Researcher: A phenylalanine sits among the arginines of one helix in our target, a siderophore-interacting protein C-terminal domain-containing protein from Zavarzinia compransoris. The binder is a 64-residue minibinder.

Target sequence: MDVIGPGGGGFTPAAFCLFLGDDAALPAIGRCLEALPAVSRALALIEVDGPEDEQGFATTAAVEIRWLYRRGAAPGTTGLLFDALRAVEFPPGEADIQVWAGLEYEAFRRIRHYLRETRGVPKGRQLVVSYWRRGAEQKSLAAAAVNLGRRLFGG

Starting binder: DEEEEEEEEFDKEFTEFMKELVKADKKGGSSADHKKVFKKMIKKVKNKDMKDHVEQMLSALESQ

Folding the sequences together gives this model.
């Protein structure tokens, strides 16, 4: 209970919602953004191959999306999400924050550590998961990762 | 060295976790199938961070 909180570990809106993910997490992040109440403010850091992969979301919330482009680099080989996260200005006195992240394994390790140890985000105010690992990509593992992402983010 | 051992343990248990998810997907990949995997892995994993990771996912899934 305390790890995720009484409202569950899924989608629980907060005053400031932070989303991180790559192409595999994008559909789930989009569903969360479209479900936010109008009073929420959200920032989404989304890694994709290039500008052609951007998409819009139907939402009434104040949402900022920072698209991060691999520009030919292979998925799971960049520091884009971590670098972008380090640049985020967390508002002072943020007691009401929620983080959701669906990540490749190595990015997960770095980002989870950073959020817990450097930014002090409580375990109950974040759902940061890894559901795929570069180098272990086989058809069945990739399908399992997508299915897991759908389950954890919604659906 | 202790940090390396913990990281190797996490890596091994993460790999095992992913293999169990593949098996569950072959059976149909239902929410119930995933919950069974999470509960199994919570009892099996020794690494505290990996256990915490799976517990977080199970709790999120049960709250839907």
């Amino acid at each position: 209970m305390d790890v995720i909180g009484p409202g569950g570990g899924g989608f629980t809106p907060a005053a400031f919602c932070l989303f991180l993910g790559d192409d595999a997490a994008l559909p789930a992040i989009g569903r969360c953004l479209e479900a936010l109440p109008a009073v929420s403010r959200a920032l989404a850091l989304i890694e994709v191959d290039g500008p052609e992969d951007e998409q819009g979301f139907a939402t009434t919330a104040a949402v900022e999306i920072r698209w991060l482009y691999r520009r030919g680099a292979a998925p799971g080989t960049t520091g884009l999400l971590f670098d972008a996260l380090r640049a985020v200005e967390f508002p002072p006195g943020e007691a009401d924050i929620q983080v959701w992240a669906g990540l490749e394994y190595e990015a997960f390790r770095r980002i989870r550590h950073y959020l817990r140890e450097t930014r002090g985000v409580p375990k109950g105010r974040q759902l940061v998961v890894s559901y795929w690992r570069r180098g272990a990509e086989q058809k069945s593992l990739a399908a399992a990762a997508v299915n897991l992402g759908r389950r954890l983010f919604g659906g | 060295d202790e940090e390396e051992e913990e990281e190797e343990e996490f890596d091994k248990e993460f790999t095992e976790f992913m293999k169990e998810l593949v098996k569950a997907d072959k059976k149909g990949g239902s929410s119930a199938d995933h919950k069974k995997v999470f509960k199994k892995m919570i009892k099996k994993v020794k690494n505290k961070d990996m256990k915490d990771h799976v517990e977080q996912m199970l709790s999120a899934l049960e709250s839907q």

That phenylalanine is the target's F108. What does the binder edit T15D, in helix 1, do?

Modeller: Nobody has measured binding; all these structures and effects are computed predictions. The starting binder has no reliable pose, so T15 has no known partner. The design scores level with the start, which remains the current lead. Its placement is still uncertain.

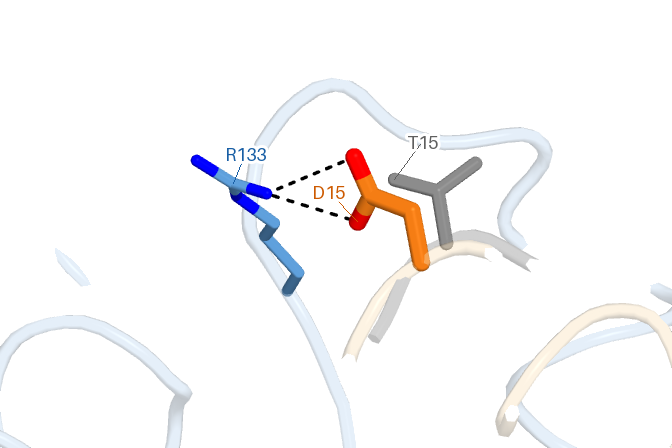
T15D near target R133, with the old side chain gray, the new one orange and target residues blue. These views use one predicted model apiece and draw its polar contacts as dashes; some don't hold up in repeat predictions, and the text doesn't count them.

Researcher: What about D25E in helix 1 with L61K in helix 3?

Modeller: Neither original residue has dependable contacts. The pair underperforms in silico and is dropped. With no settled pose, the cause is unclear.

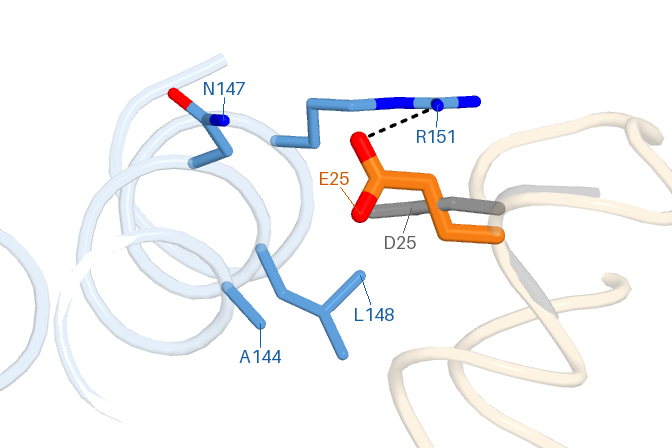
D25E with target A144, N147, L148 and R151, the old binder overlaid on the new pose.

Researcher: And S30V, in the loop after helix 1?

Modeller: S30 has no assignable partner either. Valine scores below the current lead, so serine stays. The binder remains unplaced, leaving no contacts to explain why.

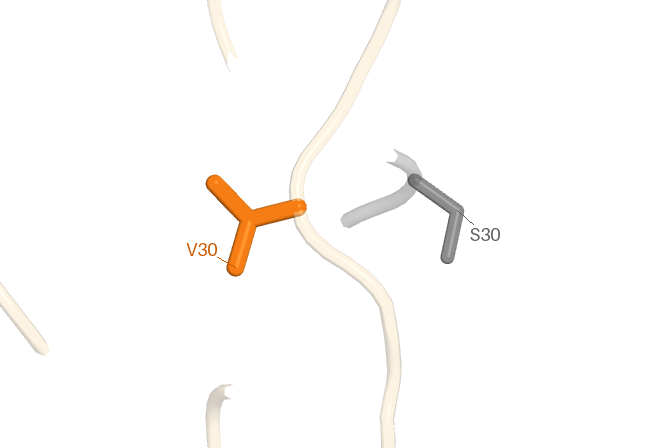
S30V, the old binder overlaid on the new pose, with no target residue close enough to draw.

Researcher: Suppose D25K comes with D52V in helix 3.

Modeller: Both aspartates lack defined contacts. By the model, this design is less likely to bind, and it is set aside. It sheds negative charge, which might matter near the target's arginines, but no trustworthy pose supports that.

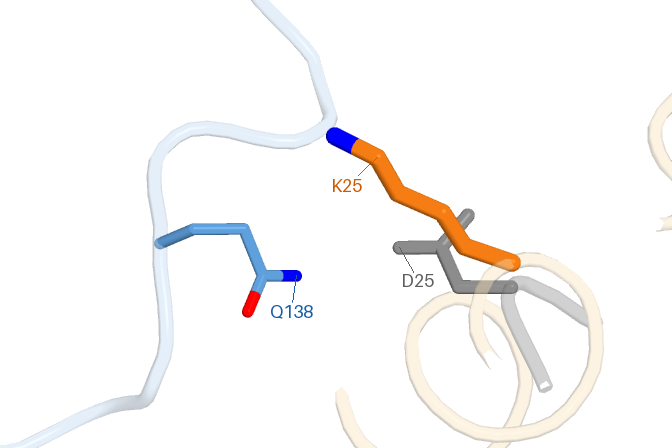
D25K with target Q138, the old binder overlaid on the new pose.

Researcher: How does D25H fare with Q56E in helix 3?

Modeller: Again, the old residues have no established partners. The predicted result is essentially unchanged, and neither edit is kept. The pose stays unresolved.

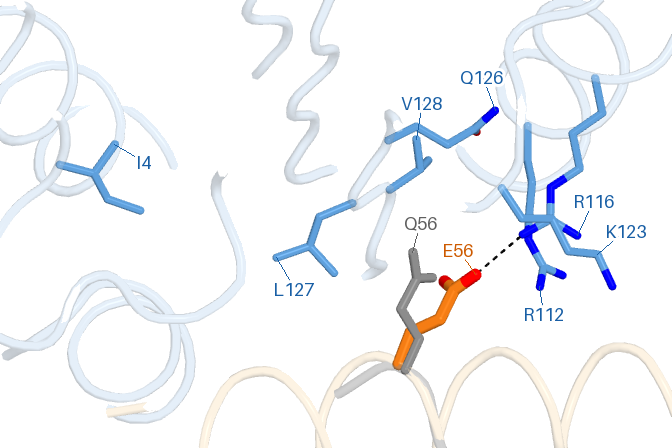
Q56E with target residues including R112, R116, K123 and Q126.

Researcher: What happens with H53Y, also in helix 3?

Modeller: H53 has no contacts we can trust. The design outperforms the start by a wide margin in silico and becomes the current lead. A confident pose appears, with Y53 against target F108 and R112 and hydrogen bonded to the backbone of S130. The larger ring probably anchors the helix, since tyrosine can pack against both an aromatic ring and an arginine.

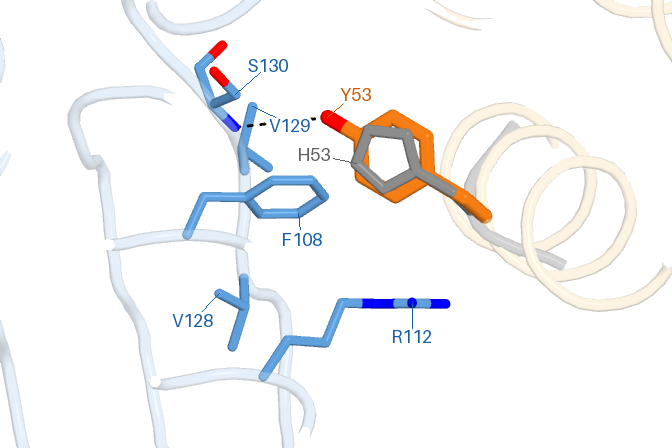
H53Y with target F108, R112, V128, V129 and S130.

Researcher: What of E7Q and F10A together in helix 1?

Modeller: E7 forms a salt bridge with target R109, while F10 rests on Y105, F108 and R109. The pair is predicted to weaken binding sharply and is discarded. The pose becomes unreliable again. Losing the charge, the ring or both could be responsible.

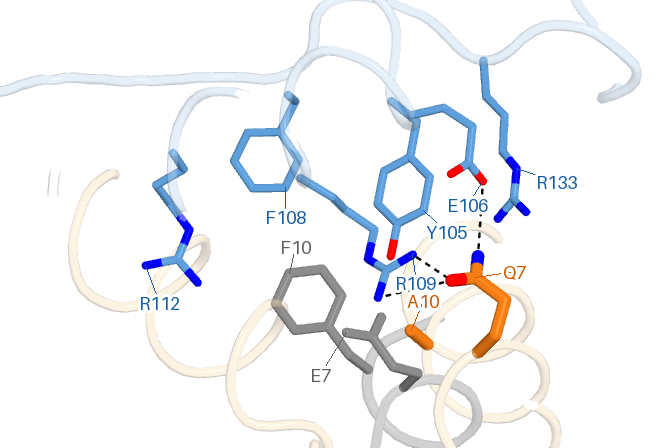
F10A and E7Q with target residues including Y105, F108 and R109.

Researcher: And D49E with M57L, in helix 3?

Modeller: D49 pairs with target R112, and M57 lies against V129 and L152. This design scores above the current lead and replaces it. The longer E49 reaches R109 as well as R112, while L57 retains only L152. The extra reach or the less flexible leucine may help, but their effects can't be separated.

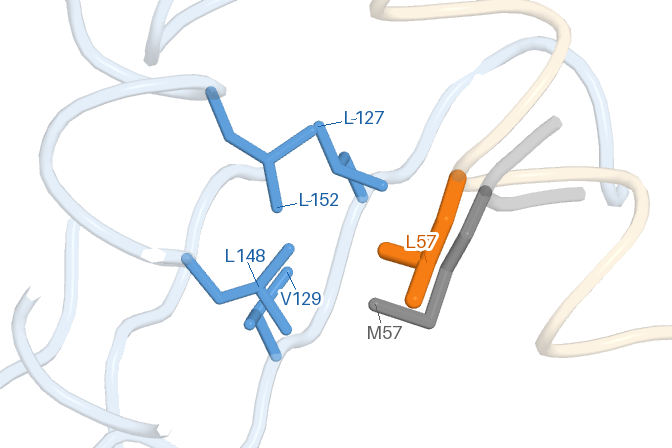
M57L with target L127, V129, L148 and L152.

Researcher: What does S63K do at the end of that helix?

Modeller: S63 just grazes target G9 and G10. Predicted binding hardly moves, so serine stays. The lysine finds no lasting partner, suggesting this position contributes little.

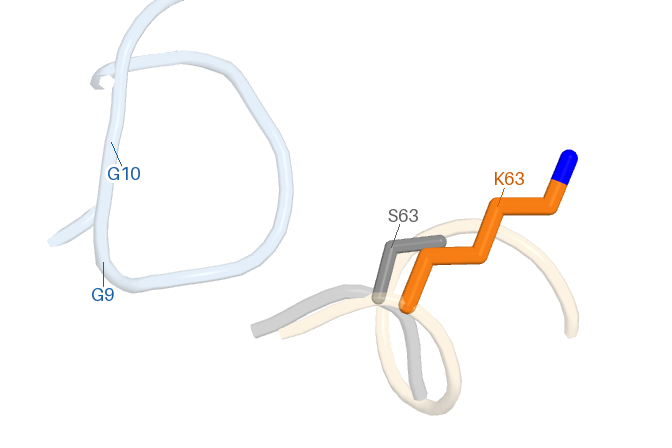
S63K with target G9 and G10.

Researcher: How about D11F in helix 1?

Modeller: The binder's D11 makes a salt bridge with target R133. The design is far less likely to bind, by the model, and is rejected. No dependable pose survives. Phenylalanine removes the charge and adds bulk where a small acid apparently fits.

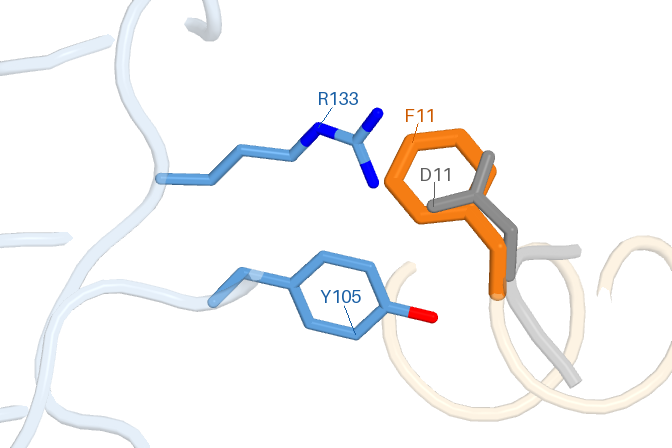
D11F with target Y105 and R133.

Researcher: Take F10L with Q64R, at the binder's C-terminus.

Modeller: F10 covers target Y105, F108 and R109, and Q64 hydrogen bonds to the R151 backbone. The design scores far below the current lead and goes no further. L10 touches only R109, whereas R64 keeps the backbone bond and adds contact with G154. Binder M18 also loses target A144, and binder L57 loses L152. The missing ring is the likelier cause, as F10A also came with a large drop, though neither edit is seen alone.

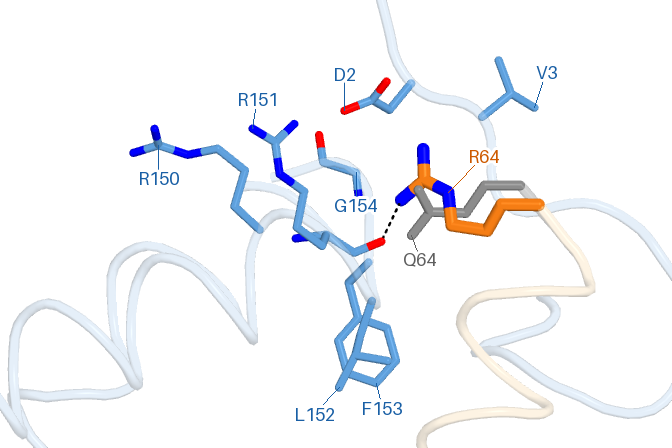
Q64R with target residues including R150, R151, L152 and G154.

Researcher: What about F14Y in helix 1 with A60H in helix 3?

Modeller: F14 sits against target Y105 and S130, and A60 only brushes L127 and L152. Together the edits are predicted to strengthen binding, and both enter the current lead. Y14 contacts Y105 and F108. H60 packs against L127 and L152 and hydrogen bonds to the L152 backbone, plausibly filling space that alanine leaves empty. Either edit could account for the gain, which comes despite binder Y53 losing its bond to target S130.

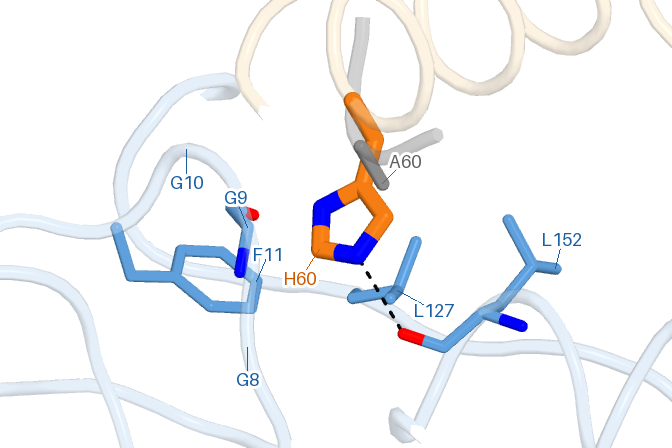
A60H with target G8, G9, G10, F11, L127 and L152.

Researcher: And D11Q with D52E?

Modeller: D11 pairs with target R133. D52 forms salt bridges with R112, R116 and K123, also packing against that lysine. In silico the design underperforms, so both aspartates stay. Q11 still touches and hydrogen bonds to R133, but without a charge. E52 keeps only the K123 bridge, while binder E49 gains contact with target H113. Poorer charge pairing at either position may explain the decline.

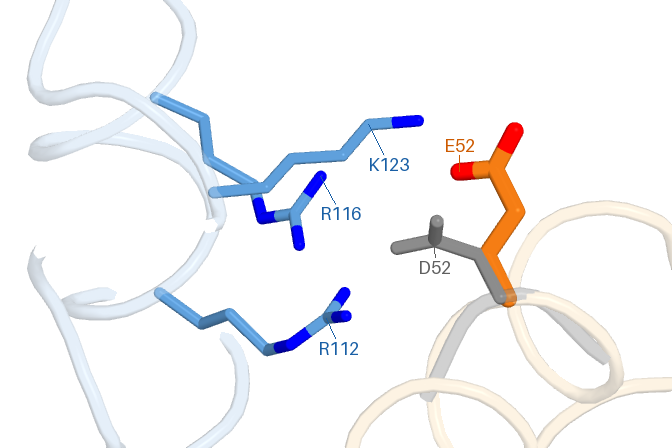
D52E with target R112, R116 and K123.

Researcher: What does Q56D do?

Modeller: Q56 hydrogen bonds to target R112 and to the backbone of K123 and Q126. The design scores on a par with the current lead, which keeps glutamine. D56 instead forms salt bridges with R112, R116 and K123 and leans on K123. One set of polar contacts seems to compensate for the other.

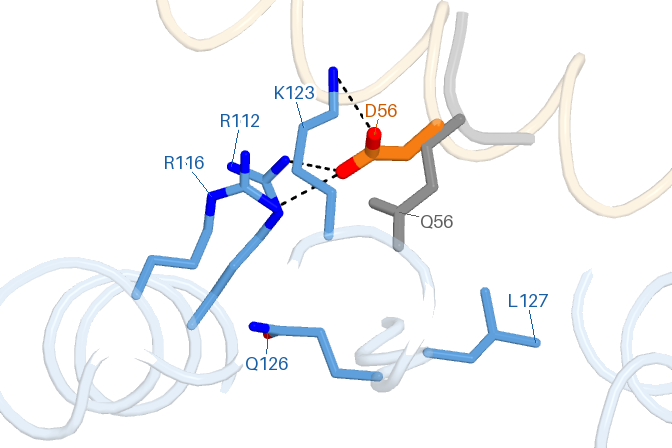
Q56D with target R112, R116, K123, Q126 and L127.

Researcher: How does E49V turn out?

Modeller: E49 makes salt bridges with target R109 and R112. Valine makes the binder more likely to bind, by the model, and is carried forward. V49 scarcely touches R112, while binder D11 gains a hydrogen bond to target Y105. The local contacts don't explain the improvement. Perhaps the bridges are dispensable because binder E7 and D52 already serve those arginines.

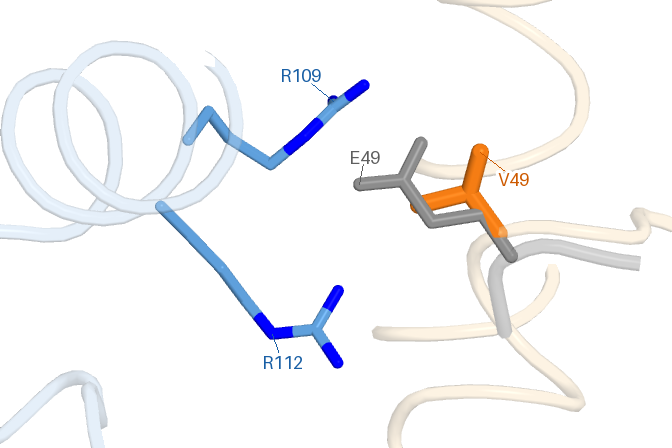
E49V with target R109 and R112.

Researcher: And D25F?

Modeller: D25 hydrogen bonds to target N147. The edit is predicted to weaken binding and is not kept. F25 packs against A144, N147 and R151, and binder H34 gains a hydrogen bond to R151. However, binder F17 loses target L148, and binder G29 and S31 lose R151. The ring may push its neighbours out of place.

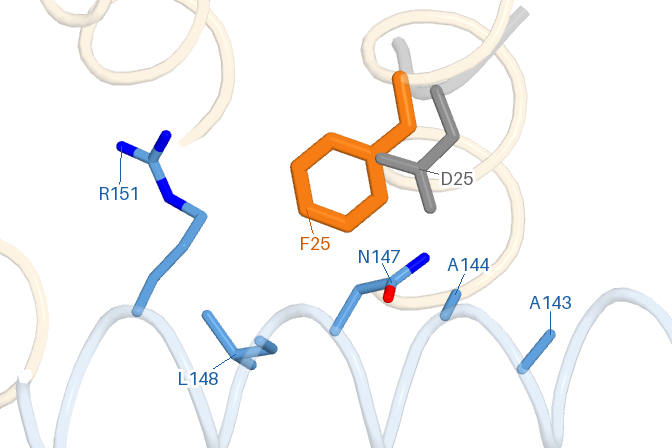
D25F with target A143, A144, N147, L148 and R151.

Researcher: Which design comes out best overall?

Modeller: The one carrying F14Y, D49V, H53Y, M57L and A60H. It scores far above the start and has a confidently predicted interface.

Final binder: DEEEEEEEEFDKEYTEFMKELVKADKKGGSSADHKKVFKKMIKKVKNKVMKDYVEQLLSHLESQ

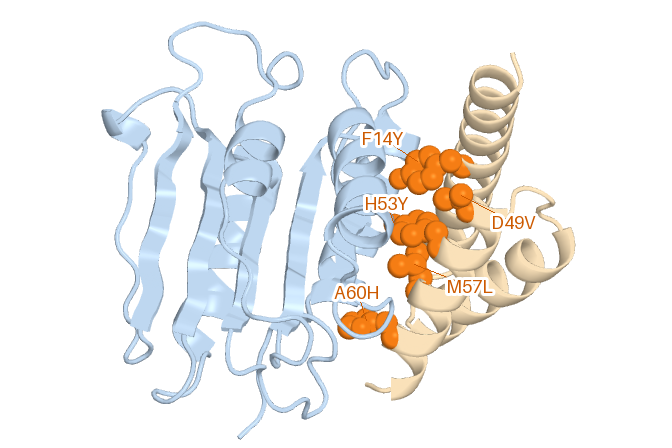
The final complex, target pale blue and binder pale orange, with side chains that differ from the start as orange spheres.

Researcher: So what does this target want from a binder?

Modeller: The predictions favor aromatic rings around target Y105 and F108, supplied by binder F10, Y14 and Y53, with the clearest evidence for Y53. They favor acids facing the nearby basic residues: binder E7 at target R109, D11 at R133, and D52 at R112, R116 and K123. Position 56 accepts glutamine or aspartate, and position 49 does better with valine than glutamate.

Along the target's helix around L148, the modelled interface is largely hydrophobic. Binder F17, L21 and F38 meet L148, and M18 meets A144 and A145, though no edit probes those positions. Binder L57 and H60 cover target L152, with H60 also bonding to its backbone.

The predictions argue against phenylalanine in place of binder D11 or D25 and, less directly, against shrinking F10 or lengthening D52. They also caution against judging an edit by its own new contacts, since a side chain can gain partners while its neighbours lose theirs.